The target is UPF0342 protein Plano_0846, from Bacilli: MTVNIYDDINKLESTFRSTDEFKKLEEAVAQVTADQEANELFKTFRDLQITLQQKQTQGEEITEEEMMNAQSTAQEAQQNEKILAMLEAEMGLSQMIEEVNRVLIKPVQSLYESM

The starting binder is a nanobody of 119 residues: QWQLVESGGGLVQAGGSLRLSCTASNFPVSLSYMGWYRQTAGNEREWVAFISLSGMTGYADSVKGRFTISRDNAKNTVYLQMNSLKPEDTAVYYCAAIRFRNGLRSYYWGQGTPVTVSS

Predicted structure:
Amino acid sequence: MTVNIYDDINKLESTFRSTDEFKKLEEAVAQVTADQEANELFKTFRDLQITLQQKQTQGEEITEEEMMNAQSTAQEAQQNEKILAMLEAEMGLSQMIEEVNRVLIKPVQSLYESM
Amino acid sequence: QWQLVESGGGLVQAGGSLRLSCTASNFPVSLSYMGWYRQTAGNEREWVAFISLSGMTGYADSVKGRFTISRDNAKNTVYLQMNSLKPEDTAVYYCAAIRFRNGLRSYYWGQGTPVTVSS
């Protein structure tokens, strides 16, 4: 084995854990976890997202009552400063992960573009 | 069926305005990051604007000051107000809902609405 990508992957993971984006999410998760009210609200918010996604995948319609409940829960989550910080950190981190993926895919795409 | 439906595209002269609408069915827009993207033939989709769950907005440099994204939760609709349009804004415009799970993004796209800006 002349090339071992996994040494570079392990180094990338270490660097990733040191980024401001990861540290922001880590702190935001800790803040929500330590606040029982925020933690329960976040769980409710996330469970609603999962339930609605499952219904959509299965072709089930969402009732008017379910829609209003989801909007109310989303509004409540939006007023929670700790939950907002966590959602923003998640967005920043997800953008970094997408950028890493794009960098890895680009050389493969370039090979096919020359065809 | 989960769908985003764009409308409001068309032909407009340079300097004109259009308002795009994106109505979601079977999920509230307030549960997702919502965005507008555009695409010309042979190119990747280009980000244009977003609106976060809290209502925070952001814009690509090429449209900043000319385009405004907004959200009406009661109508379950996101808008893109496009002013001072240029021929370079000609593209198919897509609405997207963006979900995050374990650090990964999932994009849920509409069918697109074409916008043509003539000189």

The site is mostly helical. It offers nonpolar target side chains such as Phe45, Met67 and Met91, polar ones such as Gln49, Gln53 and Glu98, and a short loop from Gly59 to Ile62. All structures here are computed models, and the binding outcomes are predictions drawn from them, not measurements.

Residues are numbered sequentially along each chain, not by an antibody scheme. Each design makes one swap in the binder and is compared with the reference, the best design up to that point.

Problem. What happens with Arg99→Val, in the binder's CDR3 loop?

Solution. The swap is predicted to improve binding. Arg99 only grazes target Gln49, Gln53 and Gln56, whereas valine packs against the first two. Binder Arg101 also gains contact with target Ile50, although binder Trp2, Pro28 and Asn73 lose contacts. A compact side chain probably fits against these glutamines better than a long, charged one. This design becomes the reference.

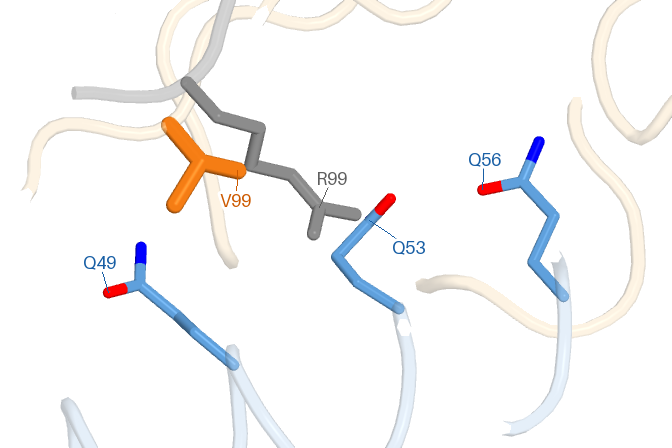
Arg99→Val beside target Gln49, Gln53 and Gln56, with the old side chain gray, the new one orange and target residues blue. Here and below, any dashes link polar atoms that lie close in one sampled model; the text follows the consensus of the predictions, so the two can differ.

Problem. How does Asn26→Gly, in CDR1, compare?

Solution. Predicted binding is about the same. Asn26 hydrogen-bonds to the backbone of target Glu60 and Ile62 and rests against Glu61 and Ile62, while glycine makes only glancing contacts. However, binder Gln1 now meets target Gly59 and forms a backbone hydrogen bond with Glu60, which may offset what is lost. The reference keeps Asn26.

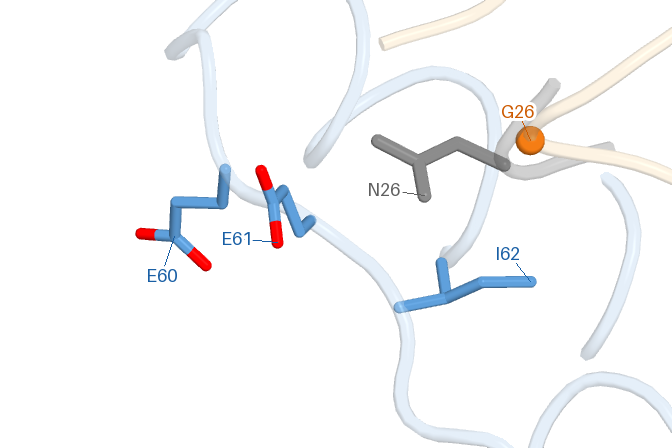
Asn26→Gly with target Glu60, Glu61 and Ile62.

Problem. What does Leu104→Val do in CDR3?

Solution. The modelled interface deteriorates. Leucine just reaches target Ile97, and the shorter valine has no lasting contact. Next door, binder Arg105 loses its hydrogen bond to target Gln95 and its packing on Glu98, suggesting that even a lightly engaged residue can help position a neighbour. Leu104 stays.

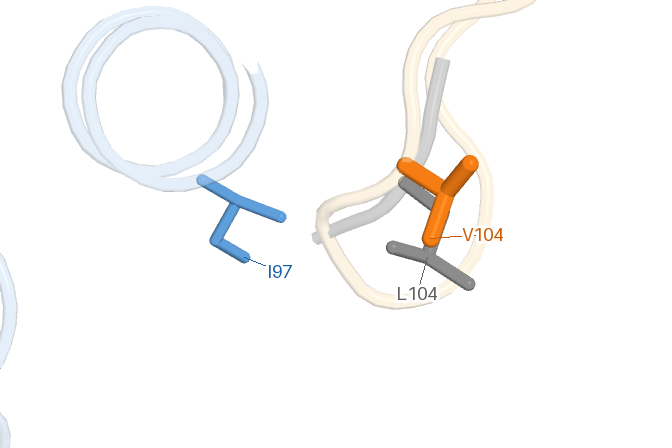
Leu104→Val with target Ile97.

Problem. What follows from Phe27→Ile, in CDR1?

Solution. There is a large predicted loss. Phe27 lies against target Leu52 and Gln53, but the isoleucine design cannot be placed reliably on the target, so its contacts are unknown. Both residues are hydrophobic, so the ring's size or flat shape probably matters. The reference is unchanged.

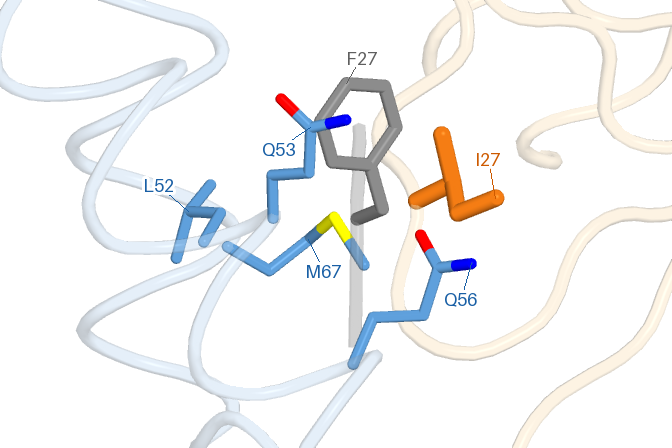
Phe27→Ile with target Leu52, Gln53, Gln56 and Met67.

Problem. How does the design with Asn26→Lys in CDR1 fare?

Solution. This swap is predicted to impair binding. The hydrogen bonds to target Glu60 and Ile62 disappear, and lysine instead bonds to target Gln56 through its own backbone. Glycine gives up the same bonds at no clear cost, so their loss is not the whole explanation. One possible difference is that binder Gln1 does not take over the target loop here. Asn26 remains.

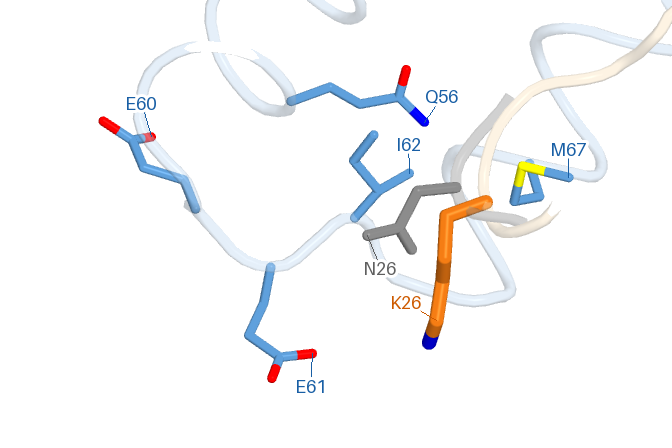
Asn26→Lys with target Gln56, Glu60, Glu61, Ile62 and Met67.

Problem. What is the effect of Tyr108→Ser, at the end of CDR3?

Solution. The modelled interface improves. Tyrosine packs against target Gln53, whereas serine hydrogen-bonds to it, and binder Ser106 now does so too. Small hydroxyl-bearing side chains are natural partners for a glutamine amide, and the new bonds appear to outweigh the lost contact between binder Arg101 and target Ile50. Ser108 joins Val99 in the reference.

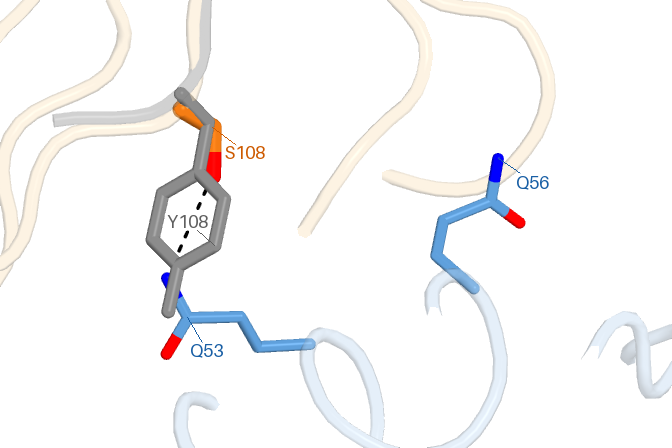
Tyr108→Ser with target Gln53 and Gln56.

Problem. What comes of Gly103→Asn, in CDR3?

Solution. The result is a predicted loss. Glycine brushes target Ser94 and Ile97, asparagine brushes only Ile97, and binder Leu53 loses its packing on target Leu87. The added side chain makes no new interaction and may restrict a loop shape that glycine adopts easily. Gly103 is kept.

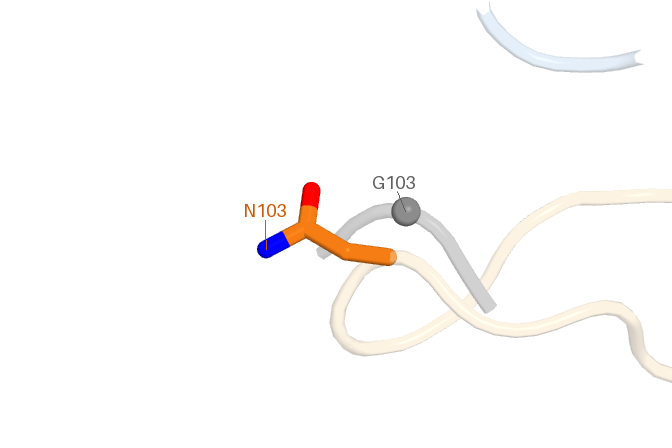
Gly103→Asn, with no target residue near enough to be drawn.

Problem. How does Ser106→Leu, also in CDR3, turn out?

Solution. It brings a predicted gain. Serine's hydrogen bond to target Gln53 gives way to leucine packing against the same residue, and binder Arg101 regains target Ile50. Glutamine has a nonpolar stretch as well as a polar tip, so with binder Ser108 still supplying a hydrogen bond, packing may be the more useful contribution here. Leu106 is carried forward.

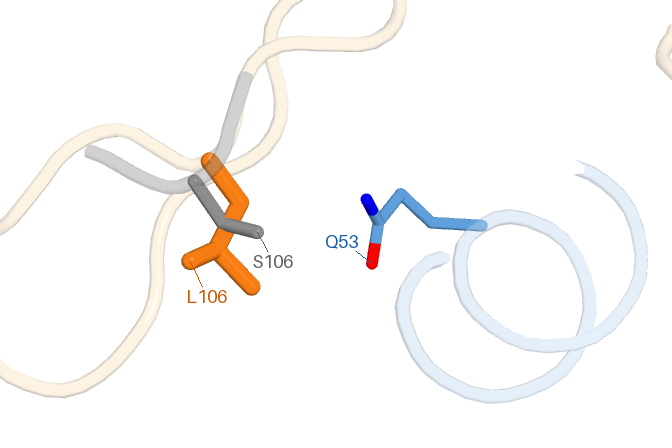
Ser106→Leu with target Gln53.

Problem. What does Pro28→Tyr do in CDR1?

Solution. It is predicted to impair binding severely. Proline nestles against target Met67, Ala70 and Gln71, and with tyrosine the model finds no dependable binding arrangement. The large ring may not fit there, or the loop may need proline's rigidity. The reference retains Pro28.

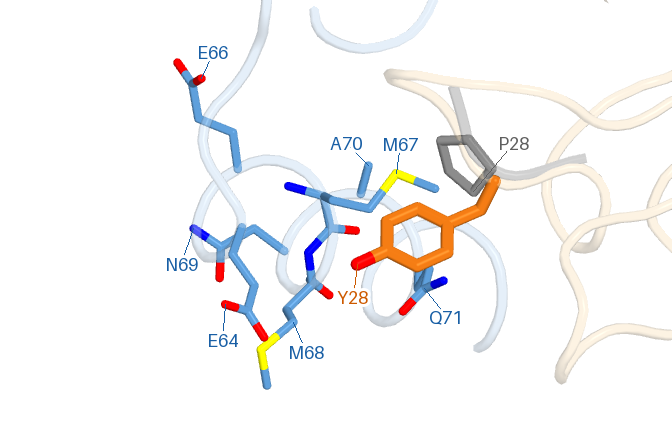
Pro28→Tyr laid onto the reference pose, with nearby target residues including Met67, Ala70 and Gln71.

Problem. What happens with Phe100→Ser, in CDR3?

Solution. The modelled interface deteriorates. The ring spans target Glu90, Met91 and Ser94, while serine keeps only Glu90. Binder Tyr33 and Phe50 also lose their packing on target Leu87 and Met91, respectively. New contacts from binder Leu53 and Ile98 apparently cannot replace this broad coverage of the helix, and Phe100 stays.

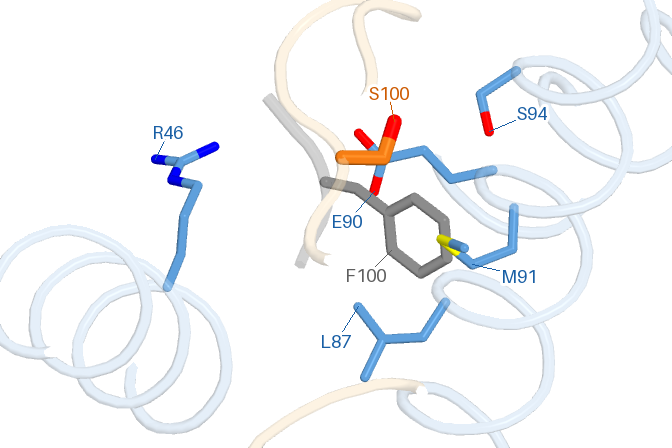
Phe100→Ser with target Arg46, Leu87, Glu90, Met91 and Ser94.

Problem. How does Gly103→His, in CDR3, compare with the reference?

Solution. The predicted loss is large. Like glycine, histidine only skims target Ile97. Elsewhere some contacts form while others break, including binder Phe50 with target Met91 and binder Arg101 with target Ile50. The local contacts do not explain so large an effect, though a change in loop shape could. The swap is set aside.

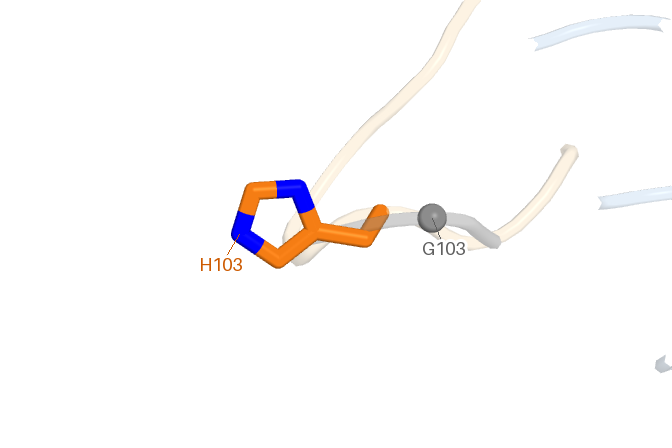
Gly103→His, with no target residue within drawing range.

Problem. What does Gly103→Leu give at the same position?

Solution. The modelled interface deteriorates sharply. Where glycine makes only faint contact, leucine packs against target Leu25, Glu90, Leu93 and Ile97, and its backbone hydrogen-bonds to Ser94. Yet binder Tyr33 and Phe50 lose packing, and the salt bridge from binder Glu44 to target Arg102 breaks. Making room for leucine may shift the rest of the binder, so added local contact need not help the whole. Glycine remains.

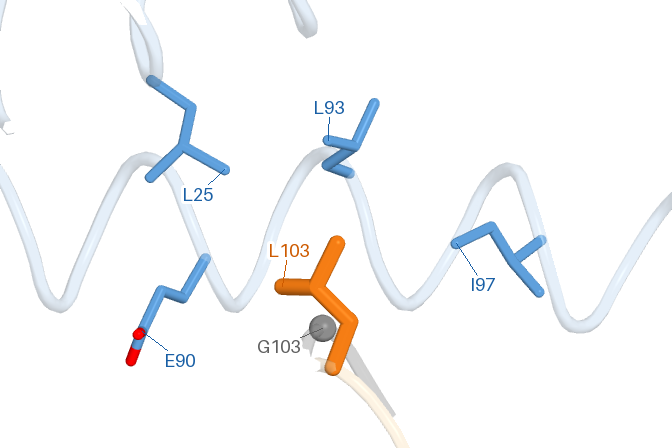
Gly103→Leu with target Leu25, Glu90, Leu93 and Ile97.

Problem. What is the effect of Gly103→Glu?

Solution. The swap is predicted to impair binding greatly. Glutamate presses against target Glu90, bringing two negative charges together, and binder Phe50 loses target Met91. Repulsion probably adds to the cost, but the other replacements also do worse without it, which points to a need for glycine's small size or backbone freedom. The reference stands.

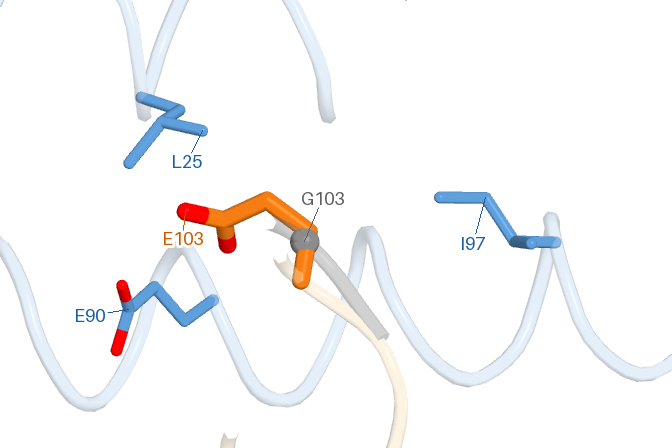
Gly103→Glu with target Leu25, Glu90 and Ile97.

Problem. How does Leu31→Arg, in CDR1, fare?

Solution. It causes a large predicted loss. Leu31 packs among target Phe45, Gln49 and Ala74, with its backbone hydrogen-bonded to Gln49. The arginine design has no trustworthy placement, plausibly because this largely nonpolar patch cannot house a long, charged side chain. Leu31 is retained.

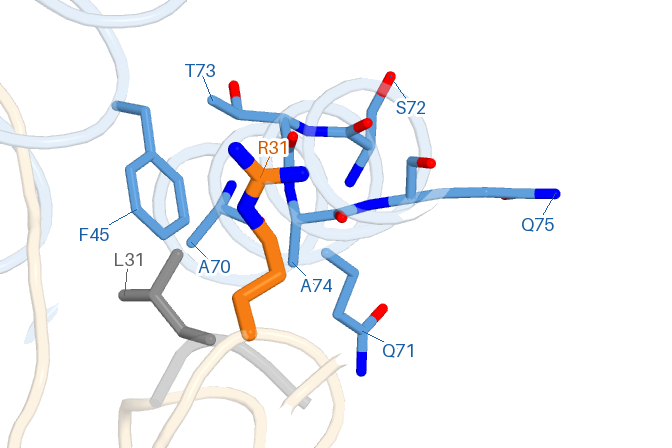
Leu31→Arg laid onto the reference pose, with target Phe45 and the stretch from Ala70 to Gln75.

Problem. What follows from Pro28→Asn, in CDR1?

Solution. The modelled interface deteriorates markedly. The binder adopts a different pose, in which asparagine merely grazes target Gln56 and proline's packing on target Met67, Ala70 and Gln71 is gone. Since both asparagine and tyrosine do poorly, bulk alone is an unlikely cause, and proline's rigid, nonpolar ring seems to matter. Pro28 stays.

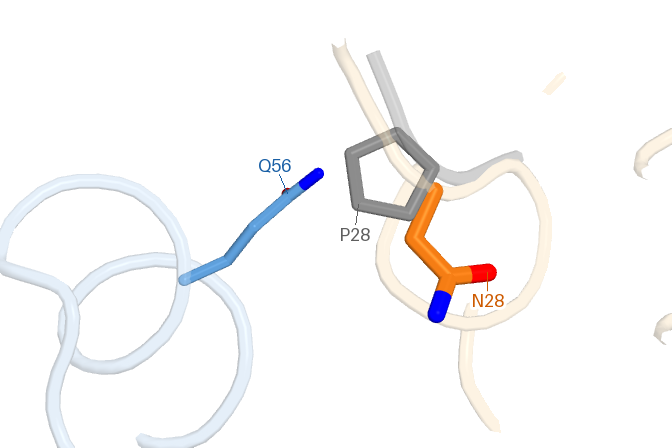
Pro28→Asn with target Gln56, the reference binder laid onto this design's pose.

Problem. What comes of Arg105→Gly, in CDR3?

Solution. A large loss is predicted. Arg105 lies along the target helix from Met91 to Glu98, hydrogen-bonds to Ser94, Gln95 and the Met91 backbone, and forms a salt bridge with Glu98. Glycine has no side chain to do this work, and the model cannot settle on a pose. Arginine probably acts as an anchor, and it is kept.

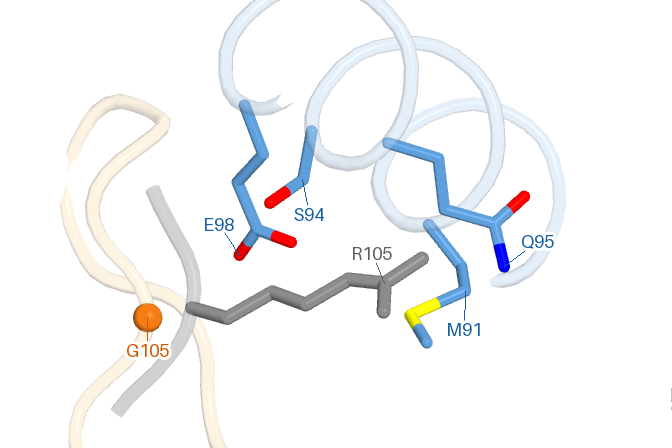
Arg105→Gly with target Met91, Ser94, Gln95 and Glu98.

Problem. What does Gly58→Leu do in CDR2?

Solution. It is predicted to impair binding. Neither residue holds a steady contact with the target, so the effect is presumably indirect. Despite gains at binder Leu31 and Tyr33, binder Glu44 loses its salt bridge, Leu104 its packing on target Ile97, and Arg105 its hydrogen bond to the backbone of target Met91. The reference keeps Gly58.

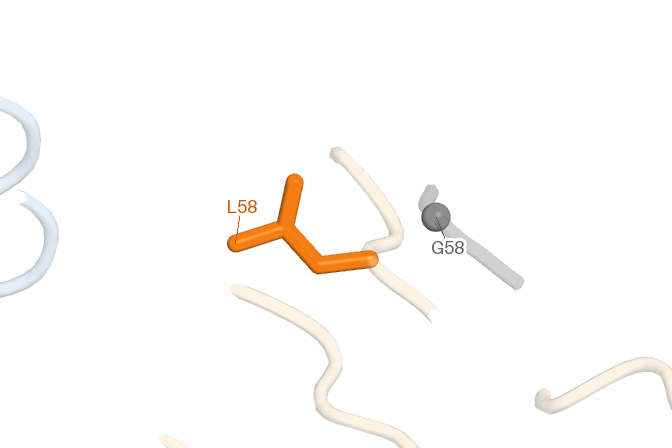
Gly58→Leu, with no target residue close enough to show.

The best design overall carries Arg99→Val, Ser106→Leu and Tyr108→Ser. It has a confidently modelled interface and is predicted to bind far better than the start.

Its sequence is: QWQLVESGGGLVQAGGSLRLSCTASNFPVSLSYMGWYRQTAGNEREWVAFISLSGMTGYADSVKGRFTISRDNAKNTVYLQMNSLKPEDTAVYYCAAIVFRNGLRLYSWGQGTPVTVSS

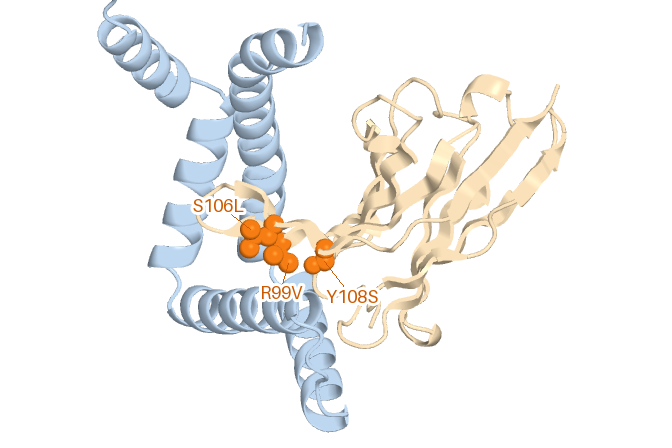
The whole final complex, with the target pale blue, the binder pale orange and the side chains that differ from the start as orange spheres.

Against this target, the predictions favor a CDR1 with nonpolar side chains of particular shapes: aromatic Phe27 on target Leu52, rigid Pro28 against target Met67, Ala70 and Gln71, and Leu31 by target Phe45 and Ala74. Binder position 26 accepts asparagine or glycine more readily than lysine.

In CDR3, they favor the broad ring of Phe100 over target Glu90, Met91 and Ser94, the reach of Leu104 toward target Ile97, and the long, positive Arg105 paired with target Glu98. Target Gln53 is best served by a mix of aliphatic packing, from binder Val99 and Leu106, and a hydrogen bond from the small binder Ser108.

The predictions argue against putting arginine at binder position 31, replacing the rings at 27 and 28, or shortening the side chains at 100, 104 and 105. They also favor leaving binder Gly58 and Gly103 alone, since every side chain tried there brings a predicted loss, even one that adds contacts of its own.